Interviewer: The target is shikimate kinase from Pseudomonadota: MKNSISLIGMAGAGKSSIGIKLAQQLNLKFVDSDLLIEERFAQTLQEILDDAGYLKLRAIEEEVLLSIDLADTVLSTGGSAVYSDKSMQYLQQNSLVIYLEVPFDQILERVPSFLDRGFAKEPSQSIEDAFCEREELYQNSAHHIISNTTDLNSCVSKIIALI

The starting binder is: MEKEPLYILFPLKKGKYGEKFVPYILSTREEAEEVAERYAKKGANLRLFVPIEDPEEALEVIRNMTPEEALKYMEEHPEEYEELDVEELLRRR

The predicted pose of the binder on its target:
Amino acid sequence: MKNSISLIGMAGAGKSSIGIKLAQQLNLKFVDSDLLIEERFAQTLQEILDDAGYLKLRAIEEEVLLSIDLADTVLSTGGSAVYSDKSMQYLQQNSLVIYLEVPFDQILERVPSFLDRGFAKEPSQSIEDAFCEREELYQNSAHHIISNTTDLNSCVSKIIALI
Amino acid sequence: MEKEPLYILFPLKKGKYGEKFVPYILSTREEAEEVAERYAKKGANLRLFVPIEDPEEALEVIRNMTPEEALKYMEEHPEEYEELDVEELLRRR
């Protein structure tokens, strides 16, 4: 069970792109938990958030994450997975948890509409402060932090070297 | 890739802006400068190491040790790891 990888980080950090390359090079399965949630509920994450609120979305995400068999798997997680201590403990115990770090200004350049992808924050909180809050959670939850600001192949190589 | 330098940046343990440190594994000087500047703007202290000959040794240390143990190991082995002066790094153009 120790050759599995879980990628955490903001939308736009490259989790799917790097995860697919990792899975190909390591001959592992690739799973995207956000896609699993949307498939199971026949709704986008934003629709779930609008209909049921962010606490319900977090509960759904936790349930889905705990249901994933991590054996021989590269997992791309949703950006809010780190709010569930139970989920993160499960990922940490069953995979190498990698935070793919990208600065906020680069996230905005990569995904101009990222706030429409189920990003919940306190209404009075600035977007930058909400980003910093998540950054701290990612940093505290990861086994390793890999910057993804330049070259995707370099990120893939560094992660492979850690297995 | 085989001879690519490896930069290991430790944001120091709990202080003004940090509660836990997990080292960054960085491929280029530019990446190290970007991350270091971000933490310095938050008032955090930083330690930055580069393996002198073999970056695979640094990865093995990081893989097998907690962040605190890895930092101590690199600090205690200056024959294997060069510590870079982060303040000097950030003052350069």

Designer: All structures and binding effects here are predicted by computation, not measured.

Interviewer: What happens on changing the binder's valine 22 to tyrosine and tyrosine 24 to arginine?

Designer: Computed binding goes down. In the parent sequence, loop residue Val22 rests against the target's His144 and Ile145, while strand residue Tyr24 contacts that isoleucine and hydrogen-bonds to target Glu101. The variant has no reliable pose, and neither mutation can be singled out.

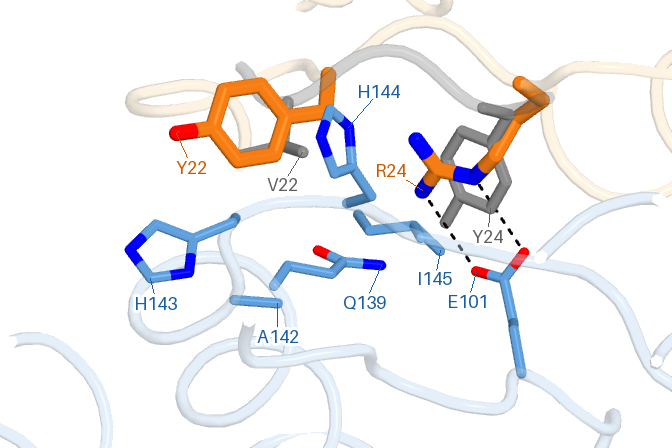
Valine 22 to tyrosine and tyrosine 24 to arginine near Glu101 and Ile145, with old side chains gray, new ones orange and target residues blue. Throughout, dashed lines are the polar contacts of just the one model drawn; a bond that most other predictions lack is treated as absent in the text.

Interviewer: And arginine 38 to glutamate with leucine 59 to proline?

Designer: The pair ranks lower. Arg38 forms a salt bridge with target Glu101, and Leu59 touches target Ala161. The variant's placement is uncertain, but glutamate could repel Glu101 and proline could disrupt the second helix.

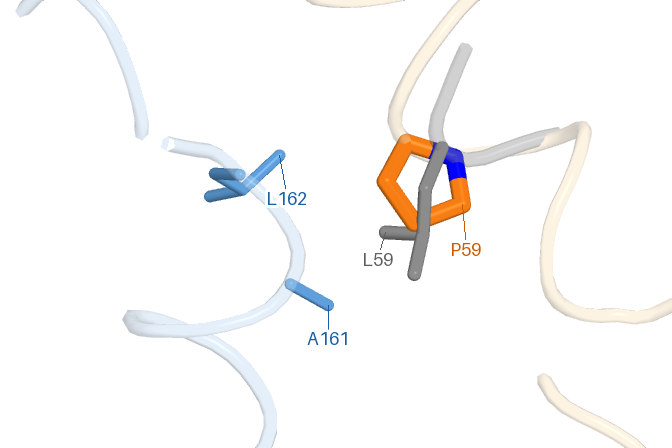
Leucine 59 to proline, overlaid on the parent pose near target Ala161 and Leu162.

Interviewer: What about isoleucine 25 to valine and lysine 42 to tyrosine?

Designer: The modelled interaction gets weaker, with no dependable pose. Valine may shorten the strand's reach toward target Leu162, while tyrosine cannot keep the first helix's salt bridge to target Glu135.

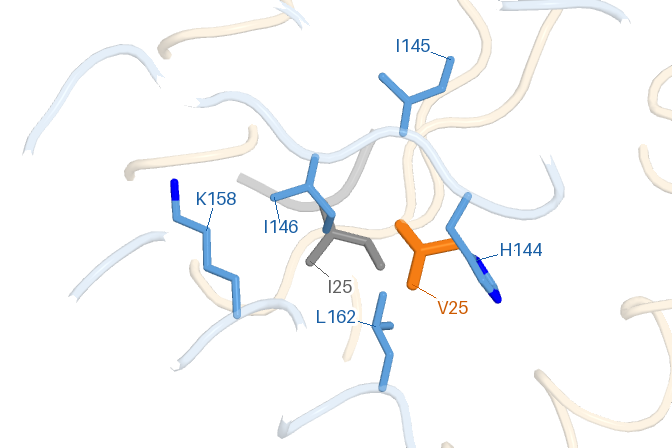
Isoleucine 25 to valine near target Ile146 and Leu162.

Interviewer: Leucine 6 to glutamine, with isoleucine 62 to valine?

Designer: The calculation disfavors them. Loop residue Leu6 has no consistent target contact, and helical Ile62 only grazes target His144. With the new pose unresolved, contacts don't explain this.

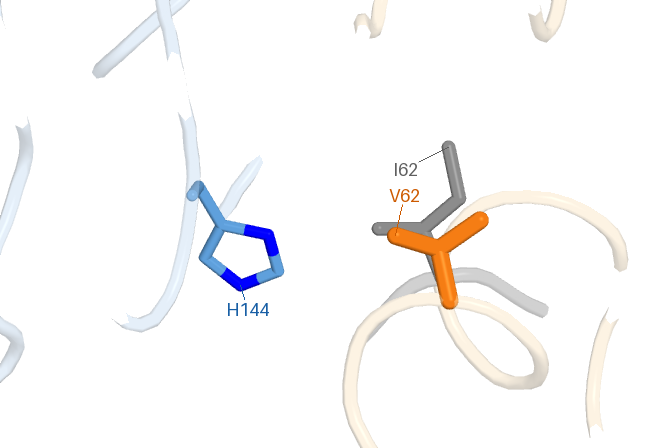
Isoleucine 62 to valine beside target His144.

Interviewer: How does lysine 20 to tyrosine fare?

Designer: It ranks lower. Lys20, in a loop, lies against target Asn140 and hydrogen-bonds to its backbone. A rigid ring may be unable to do the same, though no trustworthy pose confirms that.

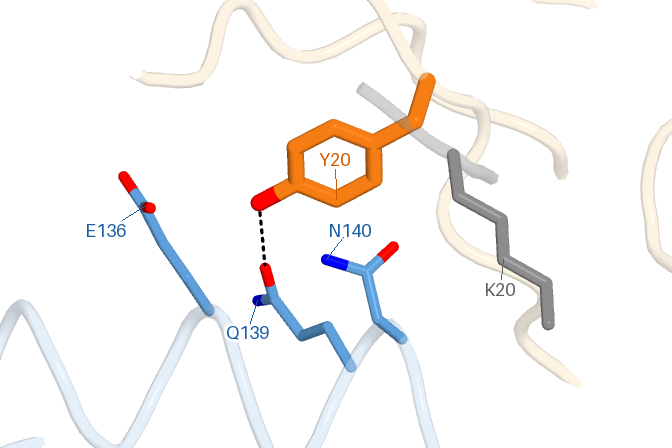
Lysine 20 to tyrosine near target Gln139 and Asn140.

Interviewer: And isoleucine 25 to aspartate with glutamate 31 to leucine?

Designer: The modelled interface deteriorates, and its geometry is uncertain. Aspartate would put a charge beside the target's nonpolar Leu162, while leucine cannot retain helical Glu31's salt bridge to target Lys158. Either could matter.

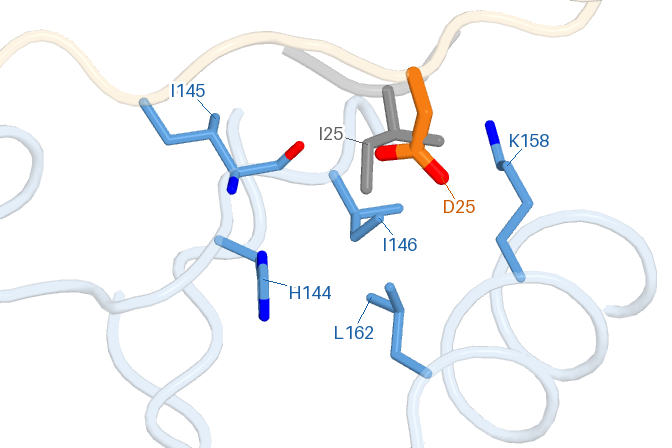
Isoleucine 25 to aspartate, overlaid on the parent pose near target Lys158 and Leu162.

Interviewer: What does valine 22 to phenylalanine do alone?

Designer: Computed binding drops, leaving no clear pose. Both variants with a ring here rank lower, suggesting that aromatic bulk fits poorly beside target His144 and Ile145.

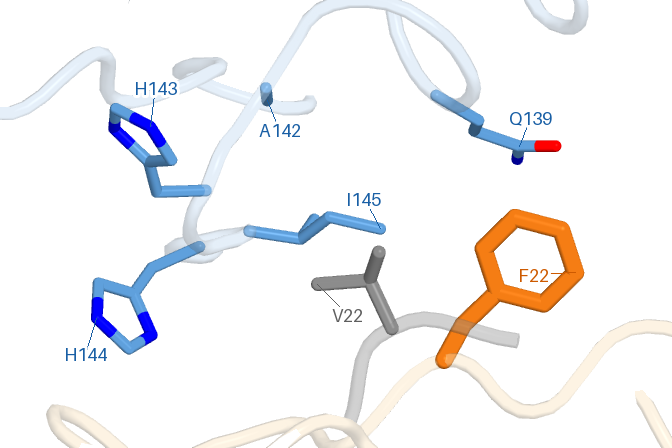
Valine 22 to phenylalanine near target His144 and Ile145.

Interviewer: And proline 23 to methionine?

Designer: Computed binding is essentially unchanged. Either loop residue only brushes the target. Elsewhere, binder Lys13 gains a hydrogen bond to target Gln139 while binder Arg63 loses one to target Ala161, so the shifts may cancel. The starting binder remains the parent sequence.

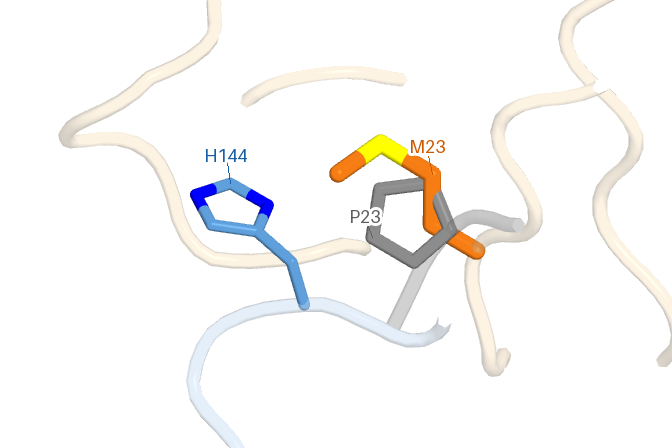
Proline 23 to methionine beside target His144.

Interviewer: What about leucine 6 to tyrosine and isoleucine 62 to tyrosine?

Designer: This variant ranks lower and cannot be placed reliably. Neither original residue has much target contact, so the reason is unclear.

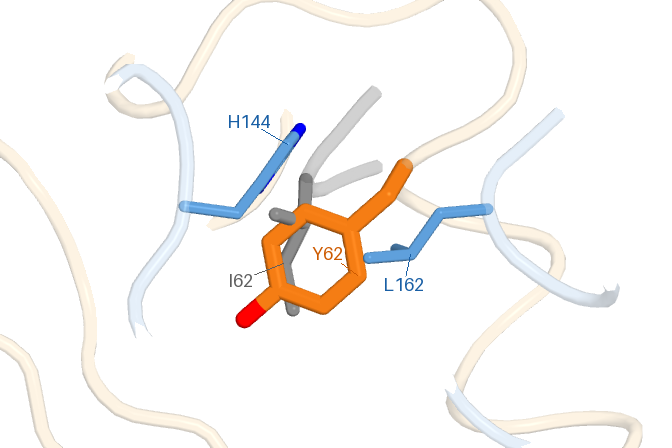
Isoleucine 62 to tyrosine near target His144 and Leu162.

Interviewer: Valine 22 to lysine, with tyrosine 39 to arginine?

Designer: The modelled interaction gets much stronger. Lys22 replaces valine's nonpolar contacts with hydrogen bonds to the target backbone at Gln139, Asn140 and Ala142, whose carbonyls plausibly suit a flexible amine. On the first helix, Arg39 trades tyrosine's hydrogen bond to Gln139 for salt bridges with target Glu135 and Glu136.

Binder Ile25 also gains a backbone hydrogen bond with target Ser147, although binder Glu31 and Lys42 lose their salt bridges. The two mutations' effects cannot be separated, and both enter the parent sequence.

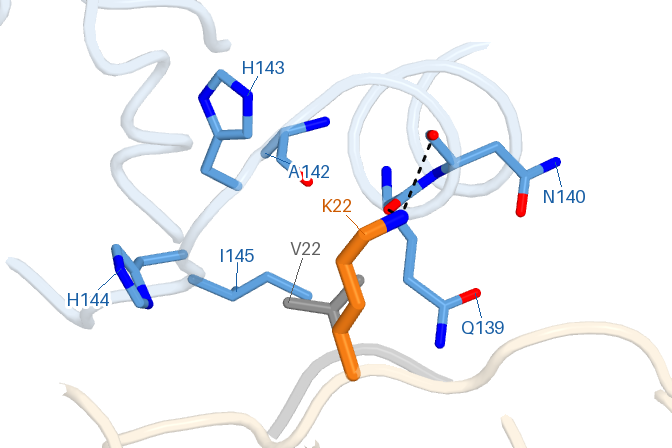
Valine 22 to lysine near target Gln139, Asn140 and Ala142.

Interviewer: How does glutamate 31 to serine fare?

Designer: Computed binding falls sharply. Despite lying near the like-charged target Glu101, Glu31 now sits against target Ser147 and Thr149 and hydrogen-bonds to both. Serine may be too short to reach them, though its pose is unresolved.

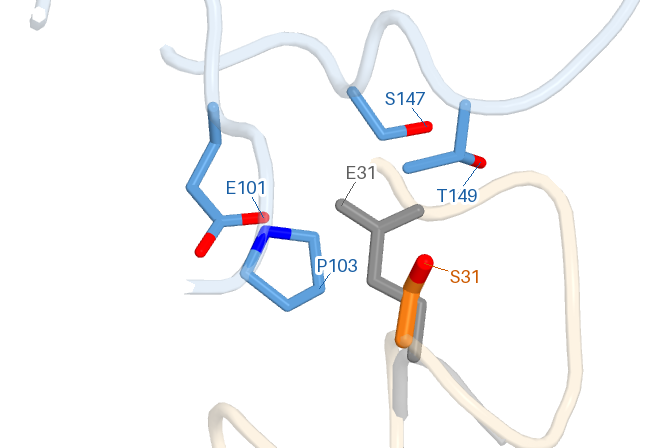
Glutamate 31 to serine, overlaid on the parent pose near target Ser147 and Thr149.

Interviewer: And valine 35 to asparagine?

Designer: The modelled interface improves. Valine, on the first helix, hardly reaches target Glu101, whereas asparagine hydrogen-bonds to it, so an amide seems to suit that carboxylate. Binder Tyr24 gains a hydrogen bond to target Gln139, although some bonds to target Ser147 disappear. Asn35 is carried forward.

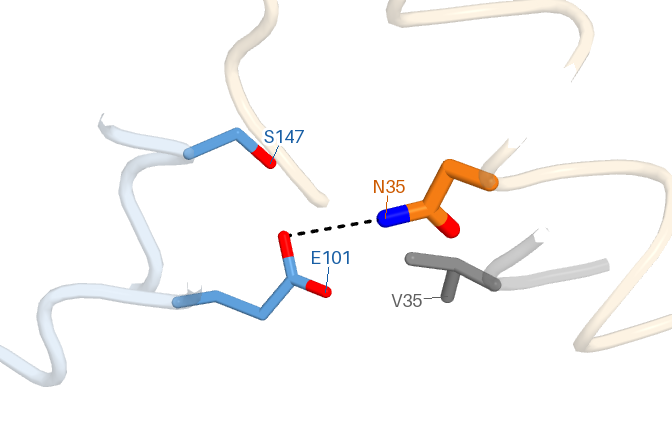
Valine 35 to asparagine near target Glu101 and Ser147.

Interviewer: What about serine 27 to leucine with asparagine 35 to valine?

Designer: The calculation strongly disfavors them and gives no firm pose. These side chains cannot supply loop residue Ser27's hydrogen bond to target Lys158 or Asn35's to target Glu101. Valine has already ranked below asparagine here, but the size of the drop suggests that leucine also contributes.

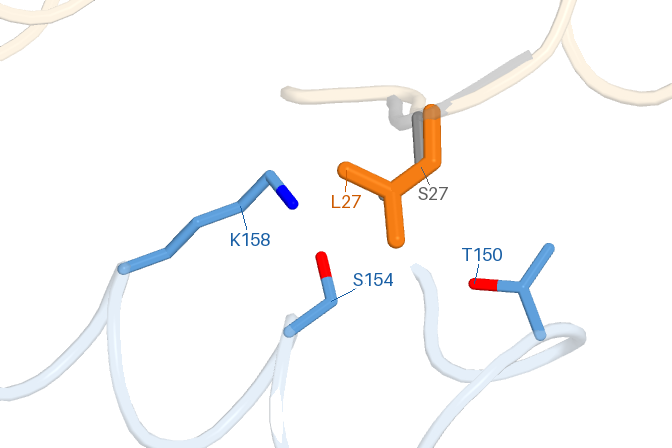
Serine 27 to leucine, overlaid on the parent pose near target Ser154 and Lys158.

Interviewer: Phenylalanine 21 to threonine, with isoleucine 25 to leucine?

Designer: Computed binding goes up, and both join the parent sequence. Loop position 21 has no consistent target contact either way. Leu25 keeps backbone hydrogen bonds with target Ile145 and Ser147 and still rests on Ile146, but no longer on Lys158 or Leu162.

Meanwhile, binder Asn35 gains a hydrogen bond to target Ser147, and binder Arg39 a salt bridge with target Glu101. The benefit may be indirect, and neither mutation can be credited alone.

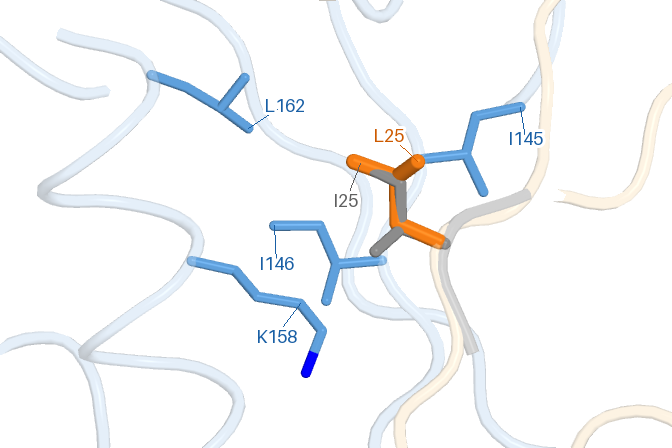
Isoleucine 25 to leucine near target Ile145, Ile146 and Leu162.

Interviewer: And proline 5 to tyrosine with glutamate 31 to tyrosine?

Designer: The variant ranks far lower, with uncertain placement. Loop residue Pro5 only skims target Lys158, but Glu31 nestles against target Ser147, Thr149 and Thr150, hydrogen-bonding to Thr149. Losing that fit would agree with the serine result, though position 5 may also matter.

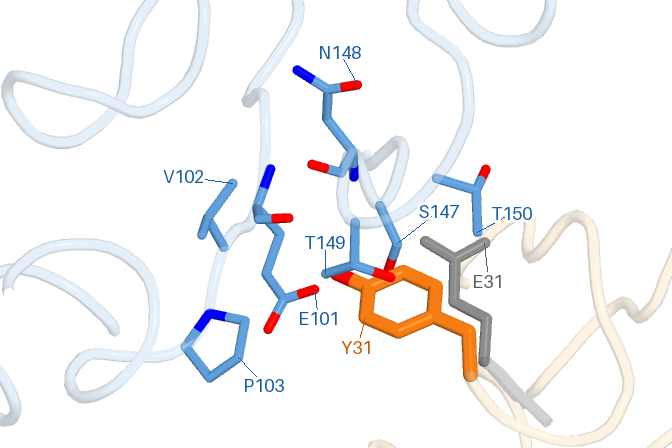
Glutamate 31 to tyrosine, overlaid on the parent pose near target Thr149 and Thr150.

Interviewer: What does arginine 63 to tyrosine do?

Designer: The modelled interaction gets much weaker. From the second helix, Arg63 lies along target Leu162 and hydrogen-bonds to the backbone of Ile163. Tyrosine probably cannot fill both roles, though there is no reliable pose to check.

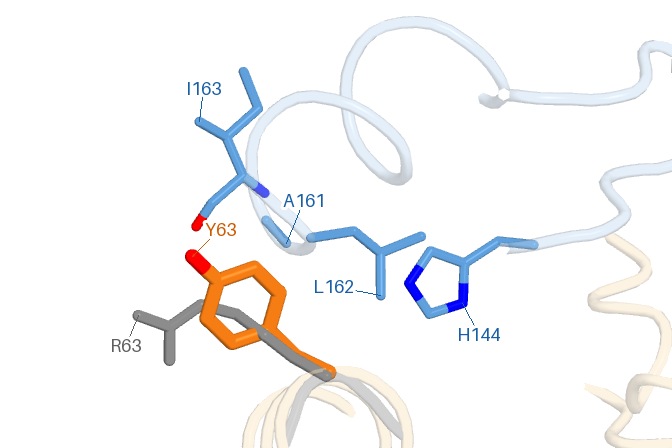
Arginine 63 to tyrosine, overlaid on the parent pose near target Leu162 and Ile163.

Interviewer: And tyrosine 24 to asparagine?

Designer: The modelled interface deteriorates. On the target, asparagine still touches Ile145 and adds a hydrogen bond to Ser147, but loses tyrosine's contact with Glu101 and hydrogen bond to Gln139. Binder Arg39 also loses its salt bridges, suggesting that the ring helps organize this region.

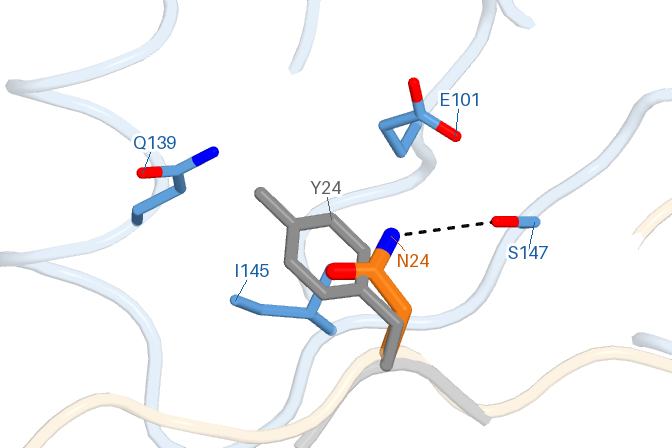
Tyrosine 24 to asparagine near target Glu101, Gln139, Ile145 and Ser147.

Interviewer: Which variant ranks highest overall?

Designer: The one carrying Thr21, Lys22, Leu25, Asn35 and Arg39, which has a confidently predicted interface and far stronger computed binding than the start: MEKEPLYILFPLKKGKYGEKTKPYLLSTREEAEENAERRAKKGANLRLFVPIEDPEEALEVIRNMTPEEALKYMEEHPEEYEELDVEELLRRR

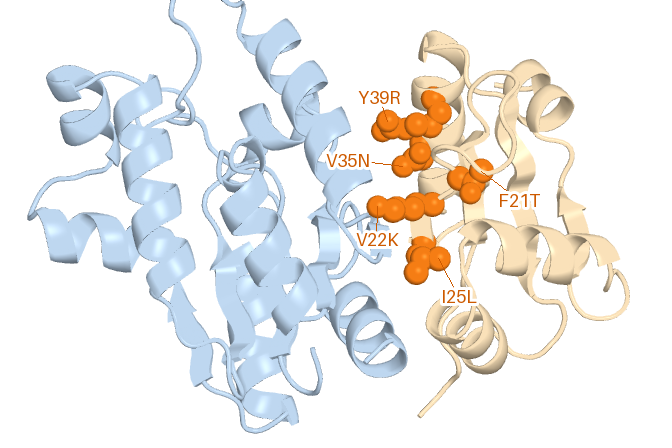
The final complex, with the target pale blue, the binder pale orange and side chains that differ from the start as orange spheres.

Interviewer: What does this target want from a binder?

Designer: The predictions favor a strand that pairs with the target backbone at Ile145 and Ser147, carrying tyrosine at 24 and a nonpolar residue such as leucine at 25. Beside it, binder Lys22 offers an amine to the target backbone around Asn140.

They also favor matching the target's acidic Glu101 and Glu135 with an amide at binder position 35 and positive charges at 38, 39 and 42. Binder Glu31 supplies a carboxylate for target Thr149, and binder Ser27 a hydroxyl for target Lys158. The binder's Leu59, Ile62 and Arg63 cover target Leu162, with the arginine also reaching the neighboring backbone.

Single mutations argue against aromatic rings at 20, 22 and 63, and against shorter side chains at 24 and 31. Paired mutations caution, less conclusively, against acids at 25 or 38, leucine at 27 and proline at 59.